# Designing a Two-Helix Binder for a Peptidase C39 Family Protein

A tyrosine on a surface strand sits at the heart of this site, with an aspartate just before it in the chain and a lysine a few residues after it. A binder must cover its ring and also satisfy the opposite charges on either side. The target is a Peptidase C39 family protein from Tenacibaculum, and the binder is a 63-residue minibinder. Every structure and binding outcome described here comes from computational prediction, not from experiment.

Target sequence: MDSLRKHRENEESKEFAETQSITFIPQPFNSMLCGQACLAMIMGKTINEICKDLGKDWSTCIQSDIMPFLNRNGYKTRLIKGVDIDFDEVPNSSIIRIAYPNEKAHFIIKSETKYIDPDYGIIQEVKANRKITHYLTYAKKTQ

Starting binder sequence: QSPEDREFRRLLDEIRGYIEEYEDQGLKFIYQVILLAYQANANNPEAKEVIREIAREVLRALQ

The tyrosine is target Tyr120, between Asp119 and the strand residues Gly121 and Ile123. Lys127 lies in a nearby loop, and the loop residues Phe24, Pro26 and Phe29 form a greasy patch. In the starting model, binder helix 1 brings Arg16, Ile19 and Glu20 to Tyr120, Ile123 and Lys127. Helix 2 brings Lys28, Tyr31 and Gln32 to Asp119 and Tyr120, and Leu35 and Leu36 to Phe24 and Pro26.

Each trial changes the template, meaning the best design so far. Mutations are carried forward only when the predicted outcome improves.

## Trial 1: proline at 29, phenylalanine at 35, isoleucine at 36

If proline in place of Phe29, phenylalanine in place of Leu35 and isoleucine in place of Leu36 were adopted, would they be worth keeping for binding? No, predicted binding declines sharply, and the template stays. In the template, these helix 2 residues touch target Phe29, Phe24 and Pro26 in turn. With the mutations, the model settles on no dependable binding mode, so there are no new contacts to read. Proline tends to disrupt helices, which may contribute, but the three changes cannot be separated.

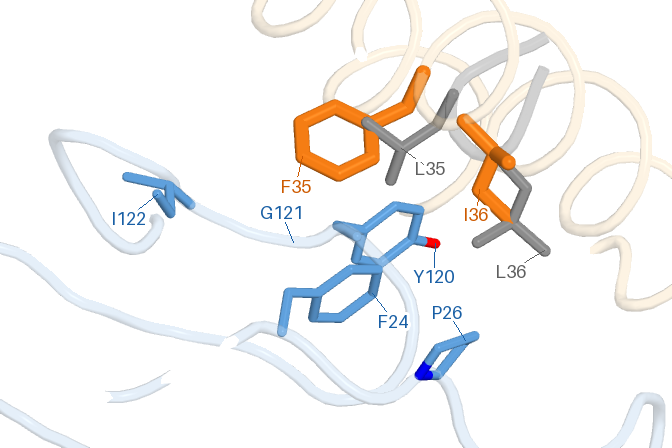
Close-up of phenylalanine in place of Leu35 and isoleucine in place of Leu36, with the old side chains gray, the new ones orange, and target Phe24, Pro26, Tyr120, Gly121 and Ile122 blue. The close-ups each come from a single predicted structure, whose polar contacts are dashed; a bond that most other predictions lack is treated as absent in the text.

## Trial 2: aspartate at 20, histidine at 32, glutamine at 35

After aspartate in place of Glu20, histidine in place of Gln32 and glutamine in place of Leu35, does the binder hold the target more or less avidly? Less avidly, by prediction, and the template stays. Asp20, on helix 1, still rests on target Lys127, and Gln35 still touches Phe24. The clearest change is at 32 on helix 2: glutamine's hydrogen bond to the backbone of Asp119 disappears, and histidine leans on target Phe29 instead. That lost polar contact may explain part of the decline.

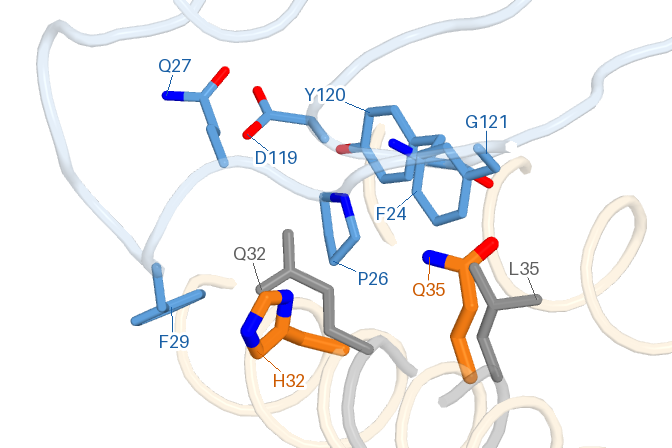
Close-up of glutamine in place of Leu35 and histidine in place of Gln32, with target Phe24, Pro26, Gln27, Phe29, Asp119, Tyr120 and Gly121.

## Trial 3: valine at 19, tyrosine at 29, leucine at 39

If valine in place of Ile19, tyrosine in place of Phe29 and leucine in place of Gln39 went into the binder, would the complex be more or less stable? More stable, the model predicts, and all three mutations enter the template. Val19 on helix 1 keeps its place against Tyr120, and Tyr29 on helix 2 still meets target Phe29. Further along helix 2, Gln39 only grazed Phe24, while Leu39 settles firmly against it. Gln32 also gains contact with target Phe29. A nonpolar side chain suits Phe24's ring, a likely but unisolated source of the gain.

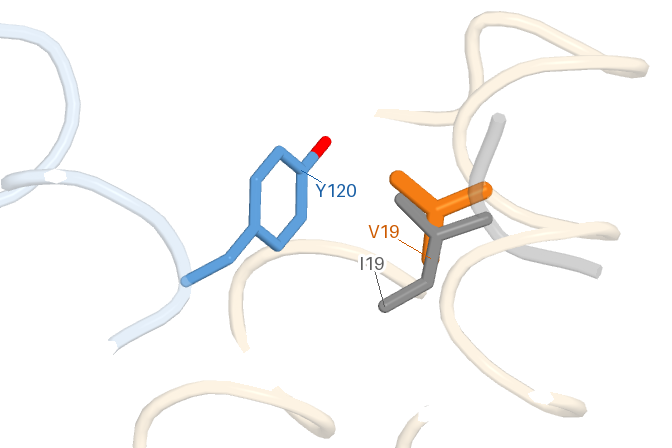
Close-up of valine in place of Ile19, with target Tyr120.

## Trial 4: leucine at 21, arginine at 35 and 36

Does the variant with leucine in place of Glu21, arginine in place of Leu35 and arginine in place of Leu36 represent an improvement in binding? No, it is predicted to be a large regression, and the template stays. Position 21, on helix 1, has no lasting target contact before or after. On helix 2, Arg35 merely brushes Phe24, Tyr120, Gly121 and Ile122, Arg36 loses Pro26, and unchanged Leu39 loses Phe24. Charged side chains probably make poor substitutes for leucine against this greasy patch.

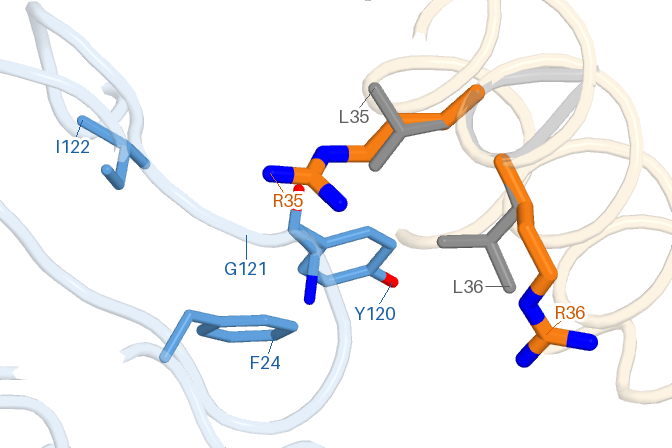
Close-up of arginine in place of Leu35 and Leu36, the old binder laid onto the new pose, with target Phe24, Tyr120, Gly121 and Ile122.

## Trial 5: phenylalanine at 16, aspartate at 20, glutamate at 39

If phenylalanine in place of Arg16, aspartate in place of Glu20 and glutamate in place of Leu39 were adopted, would they be worth keeping? No, predicted binding falls far below the template, which stays. On helix 1, Arg16 lies against Tyr120 and Ile123, and Glu20 against Lys127; on helix 2, Leu39 covers Phe24. The variant yields no reliable pose to compare. Glutamate would set a charge beside Phe24's nonpolar ring, a plausible cost, though its share is unknown.

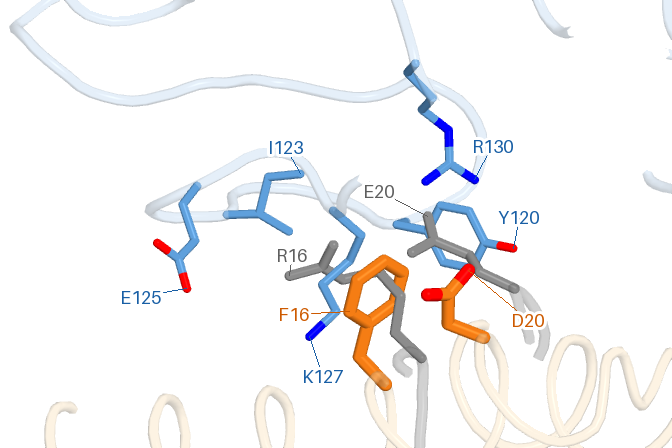
Close-up of aspartate in place of Glu20 and phenylalanine in place of Arg16, with target Tyr120, Ile123, Glu125, Lys127 and Arg130.

## Trial 6: glutamate at 9, tyrosine at 16, methionine at 25

After glutamate in place of Arg9, tyrosine in place of Arg16 and methionine in place of Gln25, does the binder hold the target more or less avidly? More avidly, it is predicted, and all three mutations join the template. Position 9, on helix 1, has no steady contact either way. Tyr16 keeps Tyr120 and Ile123, adds Lys127, and hydrogen-bonds to that lysine's backbone. At the start of helix 2, Met25 settles on Asn30, which Gln25 only skimmed. Elsewhere, Asp13 forms a salt bridge with Lys127 and Glu20 a hydrogen bond to Tyr120. Tyrosine may suit position 16 because it offers both a ring and a polar hydroxyl.

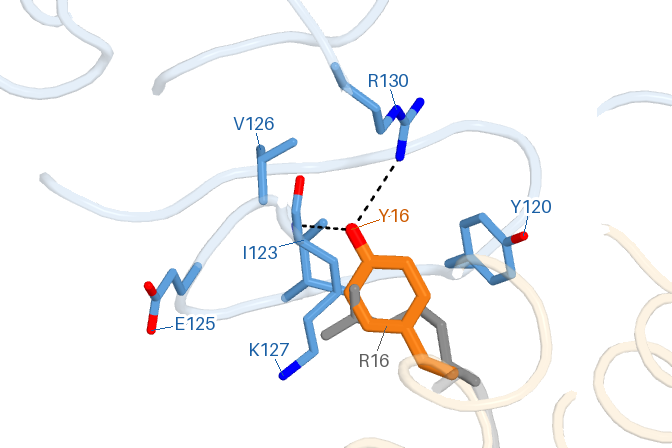
Close-up of tyrosine in place of Arg16, with target Tyr120, Ile123, Glu125, Val126, Lys127 and Arg130.

## Trial 7: histidine at 25, leucine at 31, tryptophan at 35

If histidine in place of Met25, leucine in place of Tyr31 and tryptophan in place of Leu35 went into the binder, would the complex be more or less stable? Much less stable, by prediction, and the template stays. All three sit on helix 2, where Met25 meets Asn30, Leu35 meets Phe24, and Tyr31 both packs against Tyr120 and hydrogen-bonds to its backbone. No trustworthy pose emerges for the variant. Leucine cannot make tyrosine's side-chain hydrogen bond, which may be one loss among several.

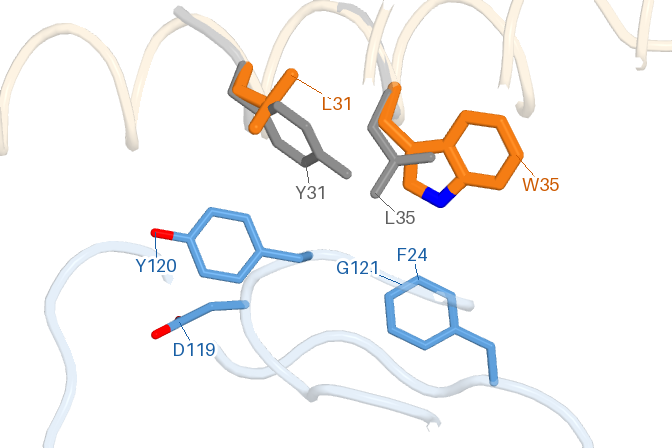
Close-up of tryptophan in place of Leu35 and leucine in place of Tyr31, the variant laid onto the earlier design's pose, with target Phe24, Asp119, Tyr120 and Gly121.

## Trial 8: tryptophan at 13, histidine at 16, glutamine at 25

Does the variant with tryptophan in place of Asp13, histidine in place of Tyr16 and glutamine in place of Met25 represent an improvement in binding? No, a marked regression is predicted, and the template stays. On helix 1, Trp13 trades the salt bridge with Lys127 for contact with Ile123, Gln124 and Glu125. His16 keeps Tyr120 but loses Ile123 and Lys127, while Gln25 on helix 2 lets go of Asn30. Losing the charge pairing with Lys127 likely hurts, alongside the other losses.

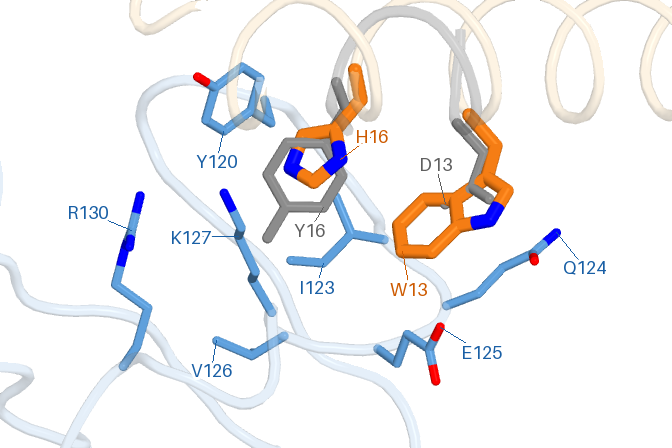
Close-up of histidine in place of Tyr16 and tryptophan in place of Asp13, with target Tyr120, Ile123, Gln124, Glu125, Val126, Lys127 and Arg130.

## Trial 9: arginine at 28, valine at 35, glycine at 36

If arginine in place of Lys28, valine in place of Leu35 and glycine in place of Leu36 were adopted, would they be worth keeping? No, predicted binding drops steeply, and the template stays. On helix 2, Lys28 pairs with Asp119 and touches Tyr120, while the two leucines cover Phe24 and Pro26. The model finds no convincing arrangement for the variant. Arginine preserves the positive charge, so charge alone does not account for the result; glycine's missing side chain may leave Pro26 uncovered.

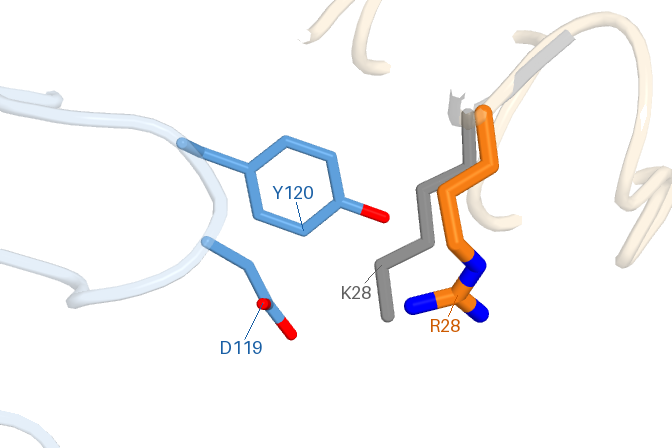
Close-up of arginine in place of Lys28, the variant laid onto the earlier design's pose, with target Asp119 and Tyr120.

## Trial 10: alanine at 19, tyrosine at 28, tyrosine at 33

After alanine in place of Val19, tyrosine in place of Lys28 and tyrosine in place of Val33, does the binder hold the target more or less avidly? Far less avidly, it is predicted, and the template stays. Val19 on helix 1 rests on Tyr120, Lys28 on helix 2 pairs with Asp119, and Val33 on helix 2 has no steady target contact. The variant's binding pose remains unresolved. Tyrosine lacks lysine's positive charge, so losing the partner for Asp119 is one plausible cost.

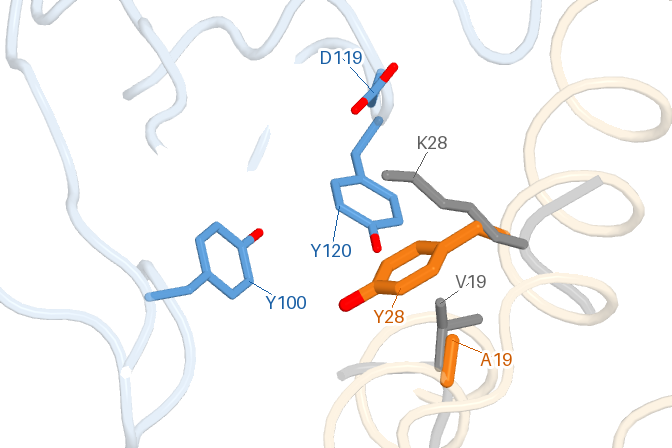
Close-up of tyrosine in place of Lys28 and alanine in place of Val19, the variant laid onto the earlier design's pose, with target Tyr100, Asp119 and Tyr120.

## Trial 11: threonine at 16, leucine at 19, histidine at 31

If threonine in place of Tyr16, leucine in place of Val19 and histidine in place of Tyr31 went into the binder, would the complex be more or less stable? Much less stable, the prediction says, and the template stays. Tyr16 and Val19 on helix 1 and Tyr31 on helix 2 all converge on Tyr120; both tyrosines also hydrogen-bond to target backbone. No firm pose replaces that arrangement. Threonine has no aromatic ring to cover the surface Tyr16 covers, a possible contributor.

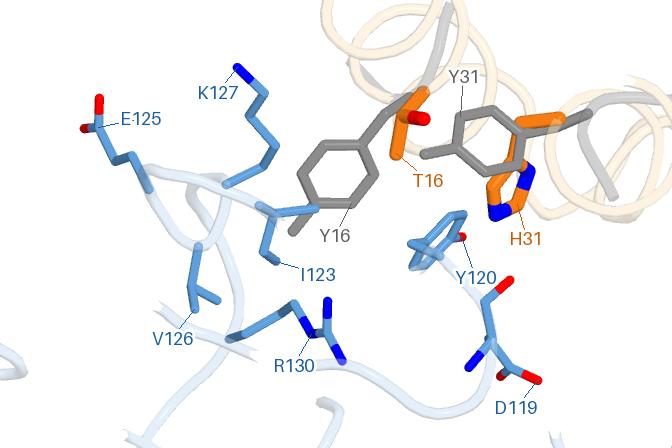
Close-up of threonine in place of Tyr16 and histidine in place of Tyr31, the variant laid onto the earlier design's pose, with target Asp119, Tyr120, Ile123, Glu125, Val126, Lys127 and Arg130.

## Trial 12: arginine at 17 and 28

Does the variant with arginine in place of Gly17 and arginine in place of Lys28 represent an improvement in binding? No, it is predicted to be a severe regression, and the template stays. Gly17, on helix 1, lightly touches Lys127; Lys28, on helix 2, holds Asp119 and Tyr120. The variant has no pose clear enough to interpret. Arg17 would add positive charge near Lys127, and repulsion there may matter, but the change at 28 came with it.

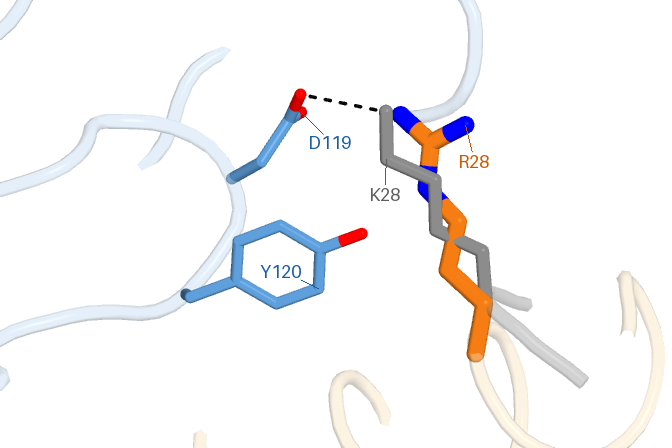
Close-up of arginine in place of Lys28, with target Asp119 and Tyr120.

## Trial 13: phenylalanine at 20, arginine at 28, leucine at 33

If phenylalanine in place of Glu20, arginine in place of Lys28 and leucine in place of Val33 were adopted, would they be worth keeping? No, predicted binding declines heavily, and the template stays. On helix 1, Glu20 now pairs with Arg130 and hydrogen-bonds to Tyr100 and Tyr120. On helix 2, Lys28 pairs with Asp119, while Val33 stays clear of the target. The new contacts cannot be assigned with confidence. Phenylalanine has no negative charge to offer Arg130, a likely part of the loss.

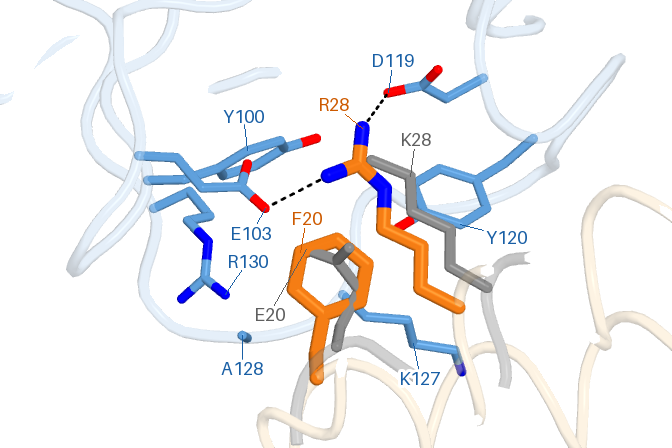
Close-up of phenylalanine in place of Glu20 and arginine in place of Lys28, with target Tyr100, Glu103, Asp119, Tyr120, Lys127, Ala128 and Arg130.

## Trial 14: arginine at 16, aspartate at 17, histidine at 31

After arginine in place of Tyr16, aspartate in place of Gly17 and histidine in place of Tyr31, does the binder hold the target more or less avidly? Far less avidly, by prediction, and the template stays. Tyr16 and Gly17 on helix 1 both reach Lys127, and Tyr31 on helix 2 holds Tyr120. The variant's placement on the target is too uncertain to describe. Arg16 would bring positive charge back toward Lys127, which may work against binding, though three changes are mixed here.

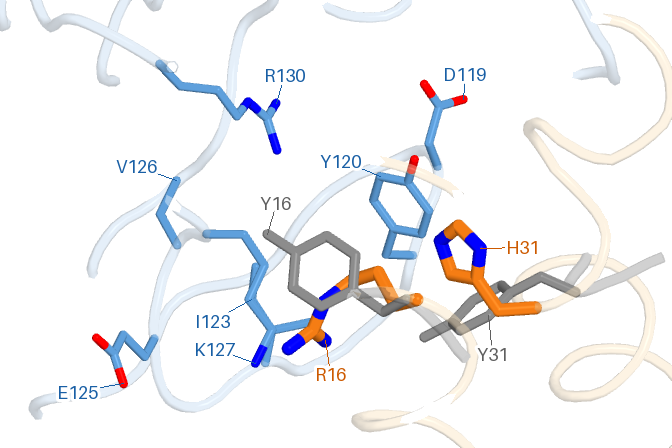
Close-up of arginine in place of Tyr16 and histidine in place of Tyr31, the variant laid onto the earlier design's pose, with target Asp119, Tyr120, Ile123, Glu125, Val126, Lys127 and Arg130.

## Trial 15: tyrosine at 13, tryptophan at 31

If tyrosine in place of Asp13 and tryptophan in place of Tyr31 went into the binder, would the complex be more or less stable? Much less stable, it is predicted, and the template stays. Asp13 on helix 1 has its salt bridge with Lys127, and Tyr31 on helix 2 its packing and hydrogen bond at Tyr120. Neither can be traced in the variant, whose pose is unreliable. Tyr13 carries no negative charge for Lys127, one plausible reason; the effect of the larger Trp31 cannot be told apart.

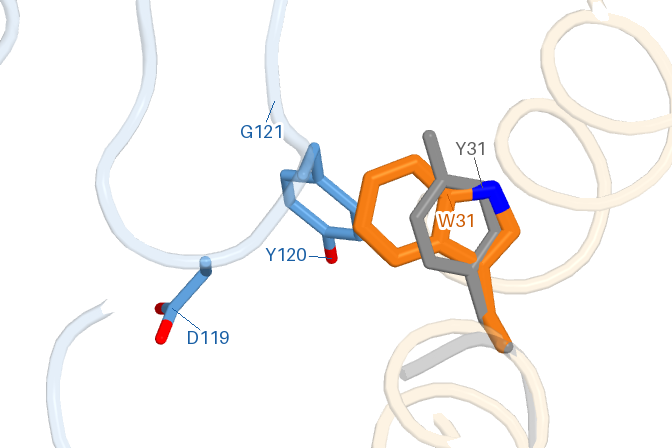
Close-up of tryptophan in place of Tyr31, the variant laid onto the earlier design's pose, with target Asp119, Tyr120 and Gly121.

## Trial 16: serine at 20, glutamine at 29, isoleucine at 33

Does the variant with serine in place of Glu20, glutamine in place of Tyr29 and isoleucine in place of Val33 represent an improvement in binding? No, a large regression is predicted, and the template stays. The binder shifts on the target. On helix 1, Ser20 touches Lys127 but loses the salt bridge with Arg130 and the hydrogen bonds to Tyr100 and Tyr120. On helix 2, Gln29 only skims Phe29 and Asn30, and position 33 remains without steady contact. Asp13's salt bridge and Tyr16's hydrogen bond at Lys127 vanish too. Serine's lack of charge probably contributes.

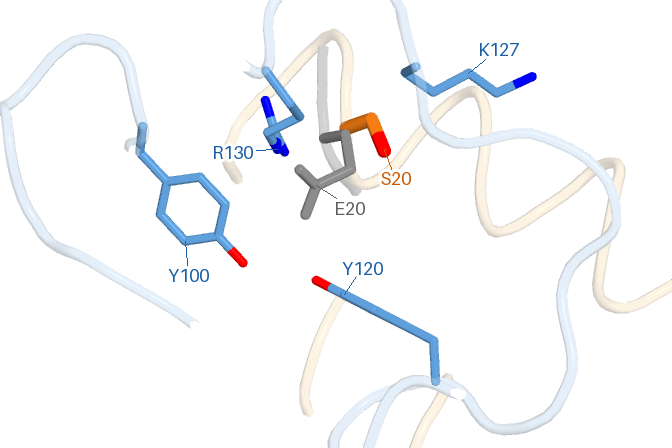
Close-up of serine in place of Glu20, with target Tyr100, Tyr120, Lys127 and Arg130.

## Trial 17: leucine at 32, methionine at 33

If leucine in place of Gln32 and methionine in place of Val33 were adopted, would they be worth keeping? No, predicted binding is far poorer, and the template stays. On helix 2, Gln32 touches target Phe29 and hydrogen-bonds to the backbone of Asp119, while Val33 has no steady contact. The model offers no well-defined pose for the pair. Leucine's side chain cannot form that hydrogen bond, a likely but unisolated cost.

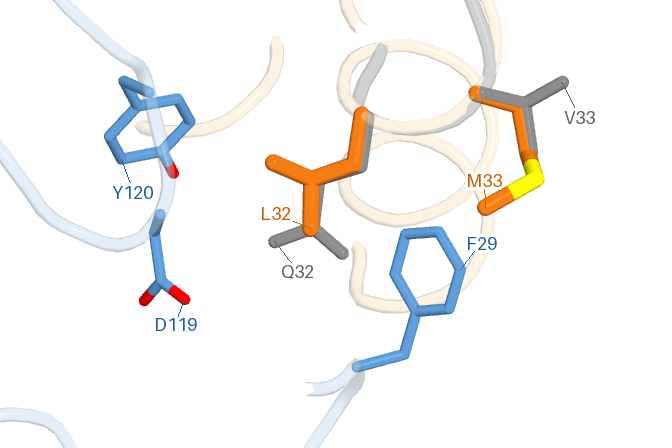
Close-up of leucine in place of Gln32 and methionine in place of Val33, the variant laid onto the earlier design's pose, with target Phe29, Asp119 and Tyr120.

## Trial 18: glutamate at 40, aspartate at 43

After glutamate in place of Ala40 and aspartate in place of Asn43, does the binder hold the target more or less avidly? Much more avidly, the model predicts, and both mutations enter the template. Position 40 is on helix 2 and 43 in the loop beyond it; neither has steady target contact before or after. Elsewhere, Glu20 adds packing on Tyr100 and a hydrogen bond from its own backbone to Arg130. These gains accompany the improvement, but the contacts do not show how the two distant mutations would cause it.

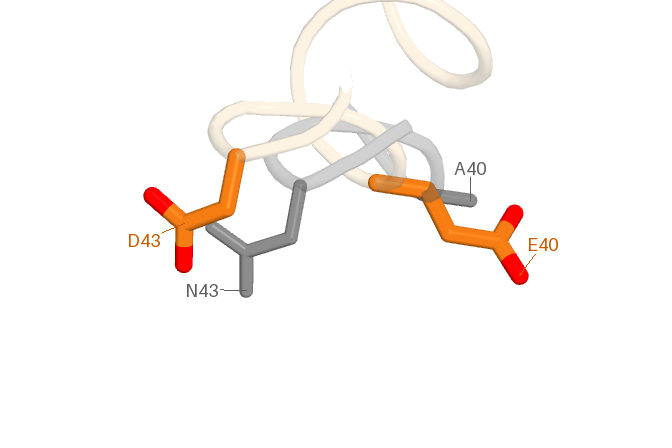
Close-up of glutamate in place of Ala40 and aspartate in place of Asn43, with no target residue near enough to be drawn.

## The best design

The variant from trial 18 is the best overall, predicted to bind far better than the starting design. It combines the mutations at 19, 29 and 39, those at 9, 16 and 25, and those at 40 and 43.

Final binder sequence: QSPEDREFERLLDEIYGYVEEYEDMGLKYIYQVILLAYLENADNPEAKEVIREIAREVLRALQ

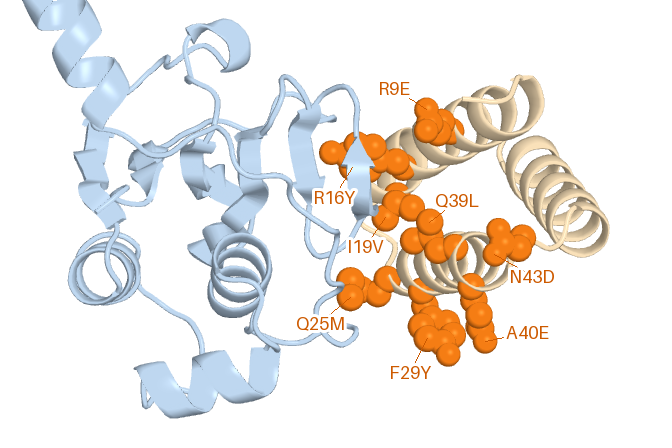
The whole final complex, with the target pale blue, the binder pale orange, and the side chains that differ from the start shown as orange spheres.

## What this target wants from a binder

The predictions favor a binder whose two helices close around target Tyr120. From helix 1, Tyr16 supplies a ring and a hydrogen bond, and Val19 a compact nonpolar contact. From helix 2, Tyr31 adds packing and another hydrogen bond. Every replacement tried for Tyr16 or Tyr31 in the template fared worse, though always alongside other mutations.

Around that center, charge should be matched. Acidic Asp13 suits Lys127, Glu20 suits Arg130, and Lys28 suits Asp119. Arginine at 28 appeared only in losing combinations, so keeping the charge is no guarantee of keeping predicted binding. Gln32 is best left able to hydrogen-bond at Asp119.

Over Phe24 and Pro26, the predictions favor leucine at 35, 36 and 39. Polar, charged, aromatic and smaller nonpolar replacements at 35 all came in losing sets, as did glutamate at 39 and isoleucine, arginine or glycine at 36. Tyr29 and Met25 complete the edge near Phe29 and Asn30.

What the predictions advise against is charge on the greasy patch, loss of the acidic partners for Lys127 and Arg130, and casual changes at Val33, which lacks steady contact yet was altered only in losing combinations. Acidic residues at 40 and 43 are favored as a pair, for reasons the contacts leave open. Because most mutations were tested together, these are well-founded starting guesses, not proven rules for each position.